Q: The target is a DUF3221 domain-containing protein from Bacillus, possibly just one domain of it, and the binder is an antibody Fv.

Target sequence: MKDSYNQNKTTAPFSKKGILLCKEETSLLLINNKTPLKSDDSLNTHLLIDKYKDDLIIIDLTKVDSKELSQGQTIEIWFDELQESFPPKATVEKYKIIMDKNK

Starting design: VH: EVKLLESGGGLVKPGGSLKLSCTASGIDKEDYYESWVRQIPEKRLEWVASILLGERILYPDSVAGRFTISRDNVRNILYLQMSSLRSEDTALYYCARQYSKLYWGQGTLVTVSS VL: DIVMTQAAFSNPVTLGTSASISCRSTKSVLGSDGNNQLYWYLQKPGQSPQLLIYQGSNRASGVPNRFSSSGSGTDFTLRISRVEAEDVGVYYCAQKKNGYTTFGGGTKLEIK

The predicted pose of the binder on its target:
């Protein structure tokens, strides 16, 4: 990975698992083992943030091919960069879709 | 209600070690952002360690290799292990932990003196 | 390393008037998403710091709208309209680009 910020050259991959919430202008990861309700599909980003507060991460998918991602998937994301917003915003370097065989 | 309490400060000789703890009441999960920040009275704030999203650990050069941030996830306690202490490490040490709001403790005083 | 610079004192202000506090960084604090990673804190006498502004211009929960922050890249200003007695304290700017935090030296706001 090329260091574009003049940081040290050693990075460790960091990951978080959660349920993807797709909205028109942004994507969110619902963490802490929370499961969204069907009624949440009608909520915009602002209302989801107000509802879930500290159980959300904003995820930036600009560095990955996000075409196979869809609402409600359980995914794991890997990130190096994190912006200390409320909710936090992570720049996704890699992701994995997690399949639940017993559903 | 979230309340943070730092402990483990005290007087220590140069070259010594000390372990600070930050306990939280009213919280049963990992913070978004967990940090230790220190302040010499009437002087600037100085960040000394962070854990971000329970995963990303960061230190400034001033303490790297001497300080270690860690957590006990079962008891929800944030630690700062300090070693090779110097007189310039004398300060009030705050923990700061963030959920829906950013919370700061009242600080624990570390004095490094002969 | 990004150094944050503030003047140690603002001019004393009359209650009800406006104050401005400047902060300058040696390098851009713009994050990869286009948001400035700039934060403002207030430390009232005898208290722990409290967050006022995050990511350039966003007010933290519970912060009145008479607090605002503007600026770009390396130069930022916190403005306080209609200064009140409880606004007395030391104001710190900080950057958190890539999680590495550096604070300014603080600017003390005093009432005439």

What site does the antibody face?

A: It centers on the target loop from D80 to P88, which mixes acidic, polar and hydrophobic side chains. The site also takes in strand residues such as F14, K16, I57 and F79, and a charged loop at K53 to D55. All structures and binding outcomes here are computed, not measured.

HC and LC mark the antibody's heavy and light chains, numbered sequentially rather than by an antibody scheme. Each design is compared with the template, the best design so far.

Q: Is HC L53S predicted to be a stronger or weaker binder than the starting template?

A: Much weaker. In CDR-H2, HC L53 rests against target I57, F79 and L82, while its backbone hydrogen-bonds to target K16. The variant has no reliable bound structure, but serine is probably too small and polar to cover that hydrophobic patch. The leucine stays.

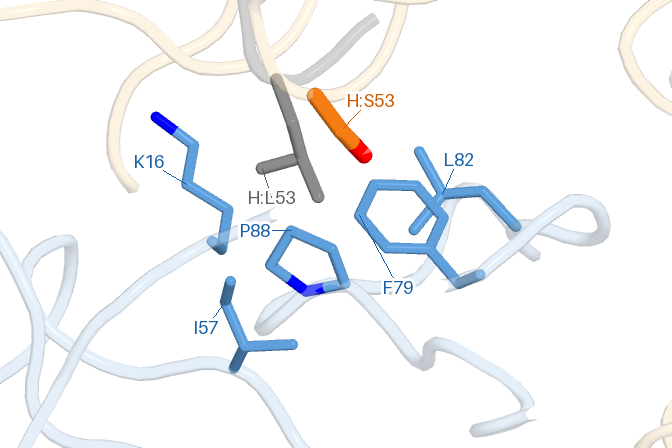
HC L53S laid onto the template's pose, with the old side chain gray, the new one orange, and target K16, I57, F79, L82 and P88 blue. Throughout, dashed lines are the polar contacts of just the one model drawn; the description keeps to bonds found in a majority of the models.

Q: For predicted binding, is LC Q37S+K96H an upgrade or a downgrade?

A: A large downgrade, and it is dropped. LC Q37 in CDR-L1 lies against target Q83 and hydrogen-bonds to it, while LC K96 in CDR-L3 forms a salt bridge with target E84. The new contacts are uncertain. Serine may fall short, and histidine is mostly uncharged, so either replacement could be responsible.

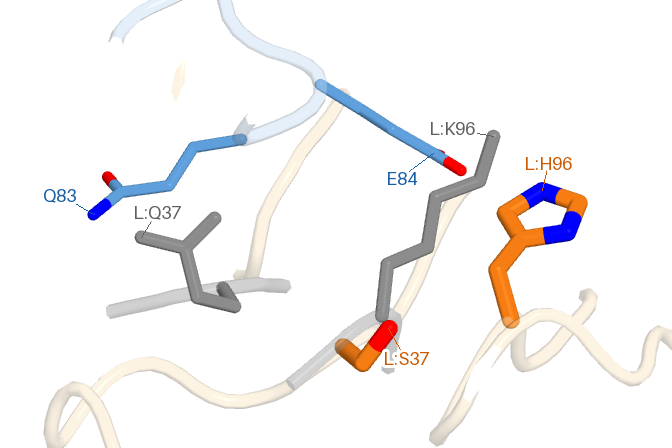
LC Q37S+K96H beside target Q83 and E84.

Q: Does HC Y32F + LC Y54R weaken or strengthen the modelled association?

A: Weakens it, so the template stands. HC Y32 in CDR-H1 hydrogen-bonds to the target backbone from K53 to L56, and framework residue LC Y54 leans on target S85 and F86. Phenylalanine lacks the hydroxyl, and arginine swaps an aromatic face for a charge. The variant cannot be placed with confidence, and the two effects cannot be separated here.

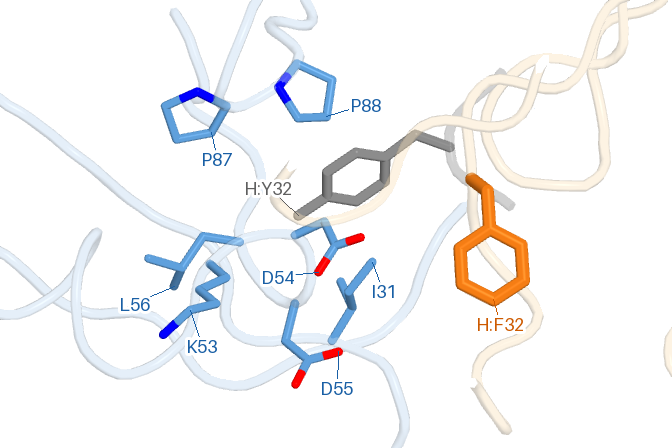
HC Y32F near target K53 to L56 and P88.

Q: Is LC K96G expected to bind more strongly or more weakly than the template?

A: Far more weakly. Glycine removes the whole side chain that lies along target E84 and pairs with its charge, and no dependable pose emerges. As a lone replacement, it suggests that this lysine is an anchor. It is retained.

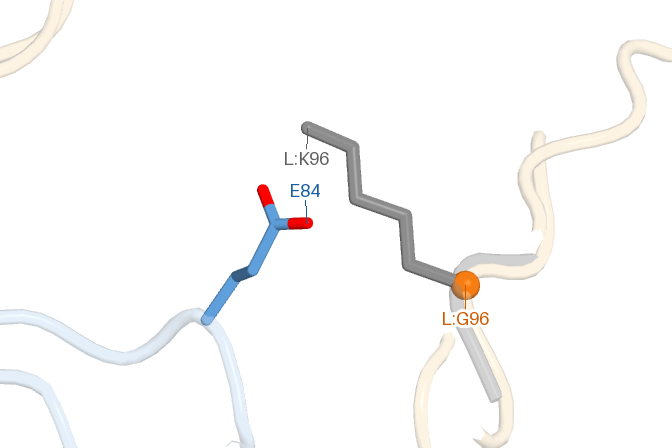
LC K96G laid onto the template's pose, next to target E84.

Q: Is HC Y32L+L52P a predicted upgrade or downgrade?

A: A downgrade, and neither is kept. A leucine side chain cannot make the hydrogen bonds of HC Y32. Proline replaces a CDR-H2 leucine that touches target L82, and it may also strain the backbone. With the bound arrangement unresolved, both remain possible causes.

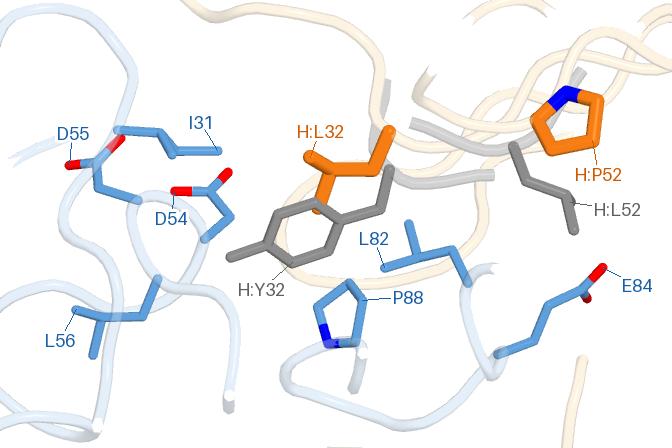
HC Y32L+L52P with target D54, L56, L82, E84 and P88.

Q: Does LC S32D+K96S weaken or strengthen the computed association?

A: Weakens it greatly, leaving the template unchanged. LC S32 hydrogen-bonds to target E81, which an aspartate might repel, and serine at LC 96 gives up the salt bridge to target E84. There is no trustworthy structure to inspect, but the glycine design suggests that losing the lysine could be enough.

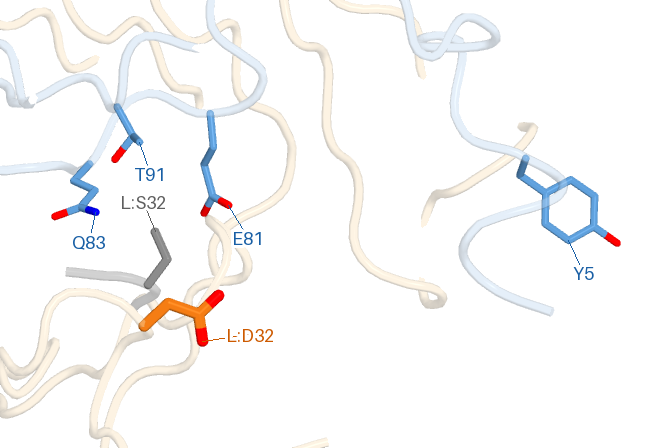
LC S32D near target Y5, E81, Q83 and T91.

Q: Is HC Y32E + LC D33Q a stronger or weaker binder in the predictions?

A: Weaker, so it is set aside. Glutamate would bring a negative charge to where HC Y32 meets target D54 and D55. LC D33 hydrogen-bonds to target Q83 and forms a salt bridge with target K89, which neutral glutamine cannot preserve. Either charge change might hurt, though the pose is too uncertain to tell.

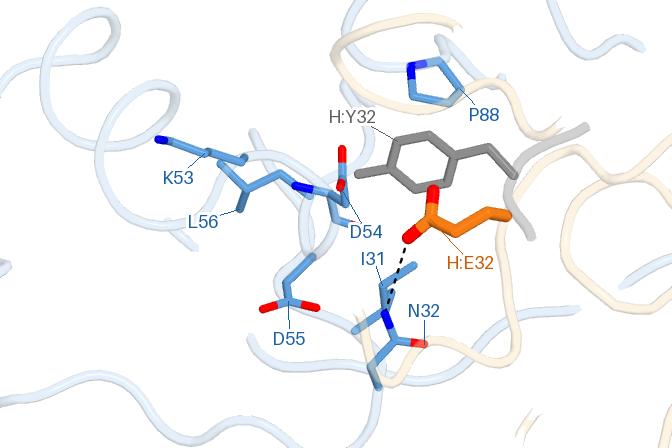
HC Y32E beside target K53, D54, D55 and P88.

Q: For modelled binding, is LC N35T an upgrade or a downgrade?

A: An upgrade, and it becomes the template. Both asparagine and threonine at this CDR-L1 position only graze target Q83. Elsewhere, LC D33 now sits near the like charge of target D60, so the contacts do not explain the gain.

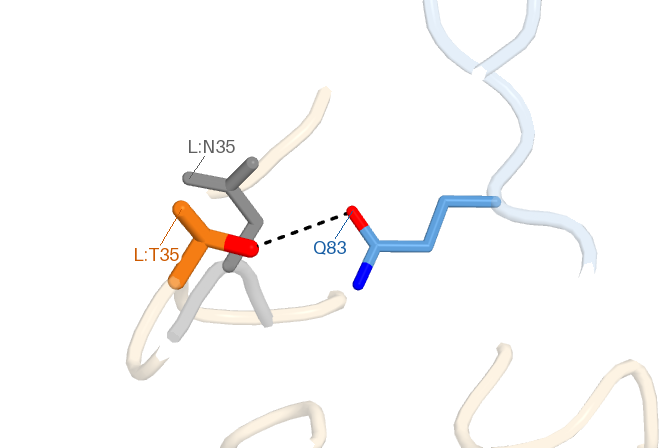
LC N35T and target Q83.

Q: Does HC L53P weaken or strengthen the predicted association?

A: Weakens it sharply, and leucine stays. No convincing bound arrangement appears. Proline probably cannot reach across target I57, F79 and L82, and its ring may disturb the backbone hydrogen bond to target K16. As with serine, a shorter side chain seems a poor match.

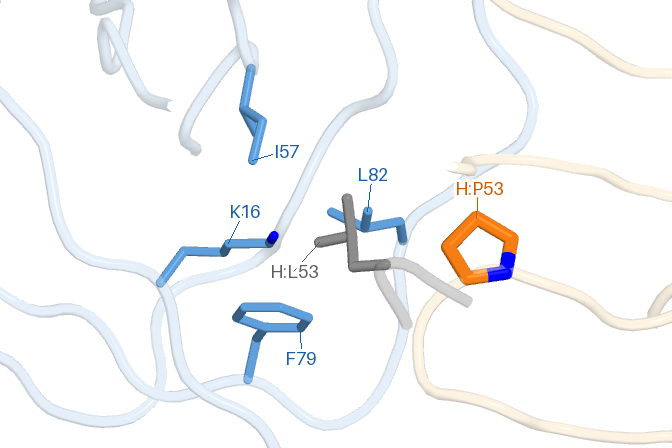
HC L53P facing target K16, I57, F79 and L82.

Q: Is HC Y32F+R56T computed to be a stronger or weaker binder?

A: Neither; it is about on par with the template, which stays. HC F32 still touches target D54 and P88 but loses the hydrogen bonds to the target backbone. HC T56 keeps arginine's contact with target F14 but not its salt bridge and hydrogen bond to target D80.

Nearby, HC L52 trades target L82 for F14, HC Y33 gains target Q83, and HC L53 loses its bond to target K16. The lost polar contacts seem dispensable, unless the new packing offsets them.

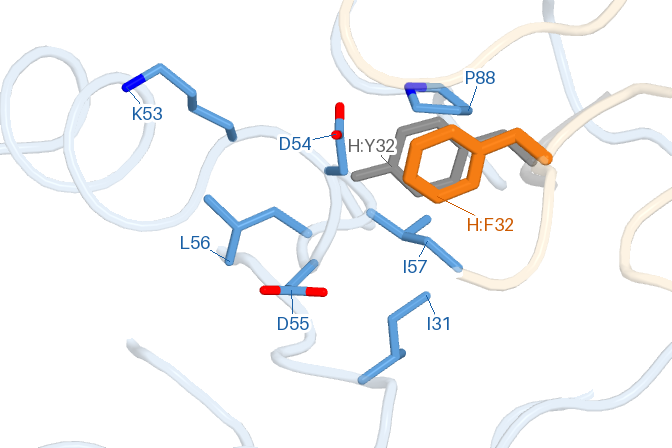
HC Y32F among target K53 to I57 and P88.

Q: Is HC L53F + LC G31R an upgrade or a downgrade in expected binding?

A: A downgrade, and it is not carried forward. HC F53 still covers target I57, F79 and L82, but presses against target K16 in place of hydrogen-bonding to it. LC R31 adds a salt bridge to target E81 and contact with Q83, both of which glycine hardly reaches.

HC R56 also gains a salt bridge to target D3, while HC Y32 loses bonds to target K53 and L56. The larger ring may fit awkwardly, but the new arginine could also be the cause.

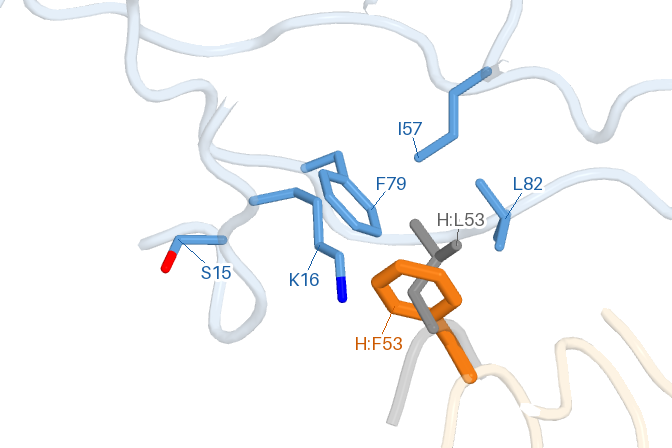
HC L53F with target S15, K16, I57, F79 and L82.

Q: Does HC Y32P + LC G31S weaken or strengthen the modelled association?

A: Strengthens it, and both enter the template. HC P32 gives up tyrosine's hydrogen bonds and touches only target P88. LC S31 gains a hydrogen bond to target Q83, while LC S32 loses its bond to target E81. The new bond or a stiffer CDR-H1 might help, though neither replacement can be credited alone. The tyrosine is evidently not essential, despite its extensive contacts.

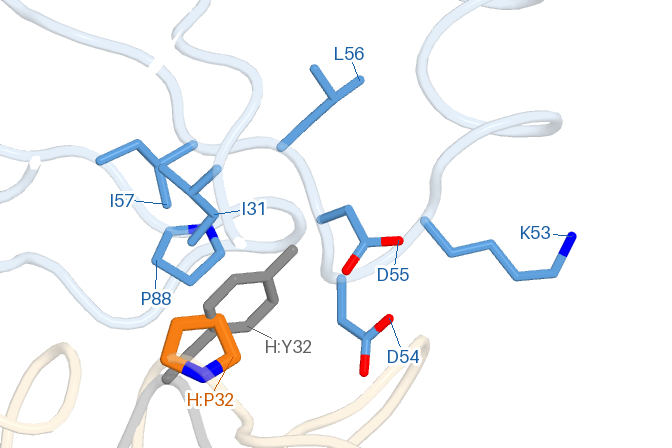
HC Y32P near target D54, L56, I57 and P88.

Q: Is HC K29S+Y33I predicted to be a stronger or weaker binder than that template?

A: Stronger, making it the new template. HC K29 forms a salt bridge with target D55 but sits close to the positive target K34. Serine instead hydrogen-bonds to target N32 and touches D54. HC I33 keeps tyrosine's contacts with target L82 and E84 and adds P88.

The pose shifts too: HC D31 takes over from HC E30 in pairing with target K16, LC S32 regains target E81, HC P32 leaves target P88, and HC L53 leaves target F79. Relieved repulsion and a better fit are both plausible contributors.

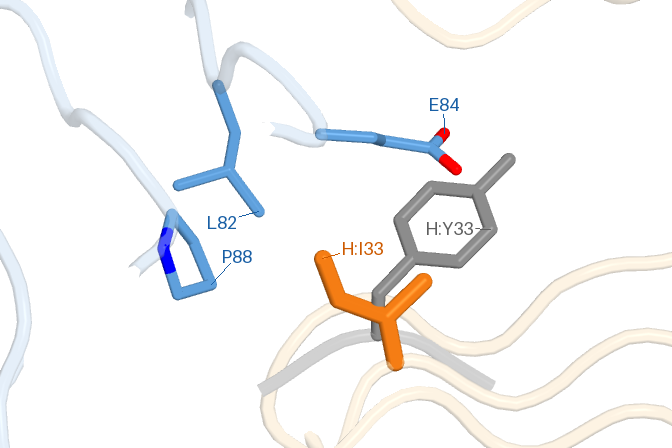
HC Y33I against target L82, E84 and P88.

Q: For computed binding, is HC I33F + LC Q37L an upgrade or a downgrade?

A: A downgrade, so the template holds. HC F33 keeps isoleucine's contacts and adds target Q83. LC L37 still touches target Q83 but cannot hydrogen-bond to it, and LC S32 loses its bond to target E81. The cost may come from taking away polar partners, from the bulkier ring, or from both.

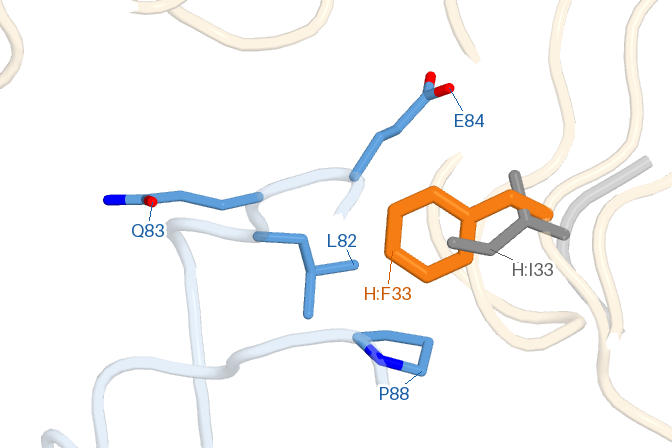
HC I33F beside target L82, Q83, E84 and P88.

Q: Does HC L52P alone weaken or strengthen the predicted association?

A: Weakens it, and leucine is kept. Proline retains target L82 and adds F14, but the pose moves. Although HC P32 and L53 gain packing, HC D31 loses its salt bridge to target K16 and HC S29 parts from target D54. Proline may reshape CDR-H2 at the expense of these neighboring contacts.

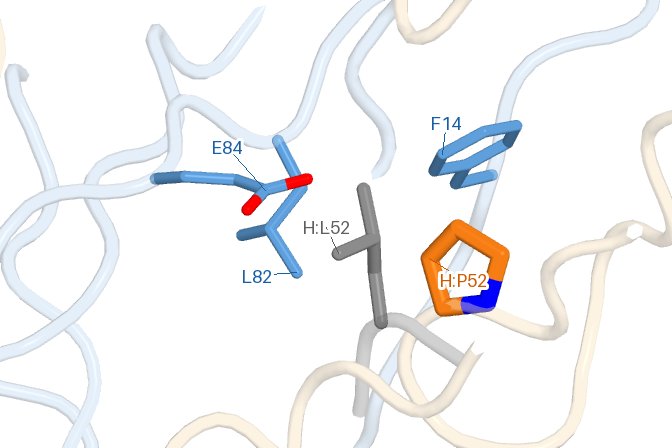
HC L52P with target F14, L82 and E84.

Q: Is HC S100Y+L102I expected to be a stronger or weaker binder?

A: Neither; it is roughly level, and the template stays. In CDR-H3, HC Y100 preserves serine's backbone hydrogen bond to target D54, adds a bond to target D50 and rests on target K53. HC 102 only brushes target F86 with either side chain. The added contacts may be worth little, or be offset by HC S29 losing target D54.

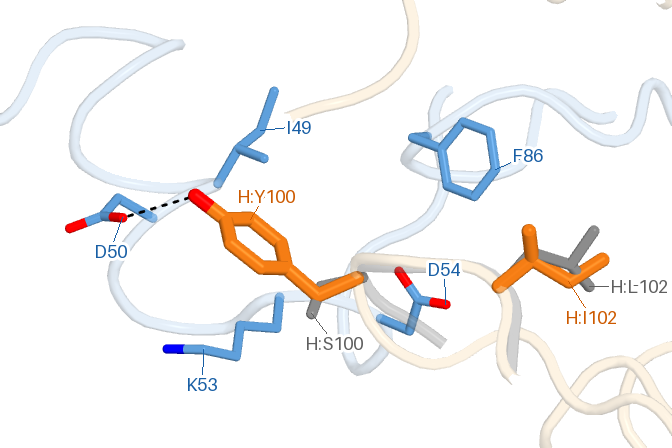
HC S100Y+L102I near target D50, K53, D54 and F86.

Q: Which design is best overall?

A: The one carrying HC K29S+Y32P+Y33I and LC G31S+N35T. It is predicted to bind far better than the start, with a confidently modelled interface.

Its sequence: VH: EVKLLESGGGLVKPGGSLKLSCTASGIDSEDPIESWVRQIPEKRLEWVASILLGERILYPDSVAGRFTISRDNVRNILYLQMSSLRSEDTALYYCARQYSKLYWGQGTLVTVSS VL: DIVMTQAAFSNPVTLGTSASISCRSTKSVLSSDGTNQLYWYLQKPGQSPQLLIYQGSNRASGVPNRFSSSGSGTDFTLRISRVEAEDVGVYYCAQKKNGYTTFGGGTKLEIK

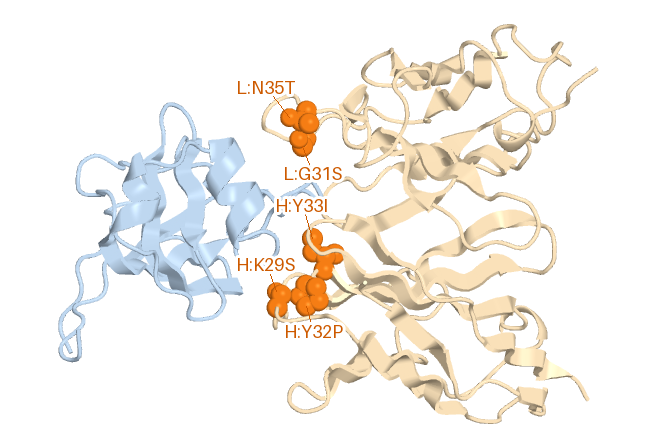
The whole final complex, with the target pale blue, the binder pale orange, and side chains that differ from the start as orange spheres.

Q: What does this target want from a binder?

A: The predictions most clearly favor leucine at HC 53, against target I57 and L82, and lysine at LC 96, paired with target E84. Every design replacing either fares worse. Leucine is also preferred to proline at HC 52.

The best design surrounds target Q83 with hydrogen-bonding side chains at LC 31, 33, 37 and 55, and covers target F86 with LC L51, LC Y54 and HC Q98, though their individual contributions are unknown. In CDR-H1, the predictions favor smaller, uncharged residues, namely HC S29, P32 and I33, each supported only as part of a pair. Threonine at LC 35 helps without an evident reason.

The changes to avoid are short side chains at HC 53, proline at HC 52 or 53, and loss of the positive charge at LC 96. Extra contacts alone are a poor guide, since designs that add them can stay level or decline in predicted binding, while one that sheds them can improve.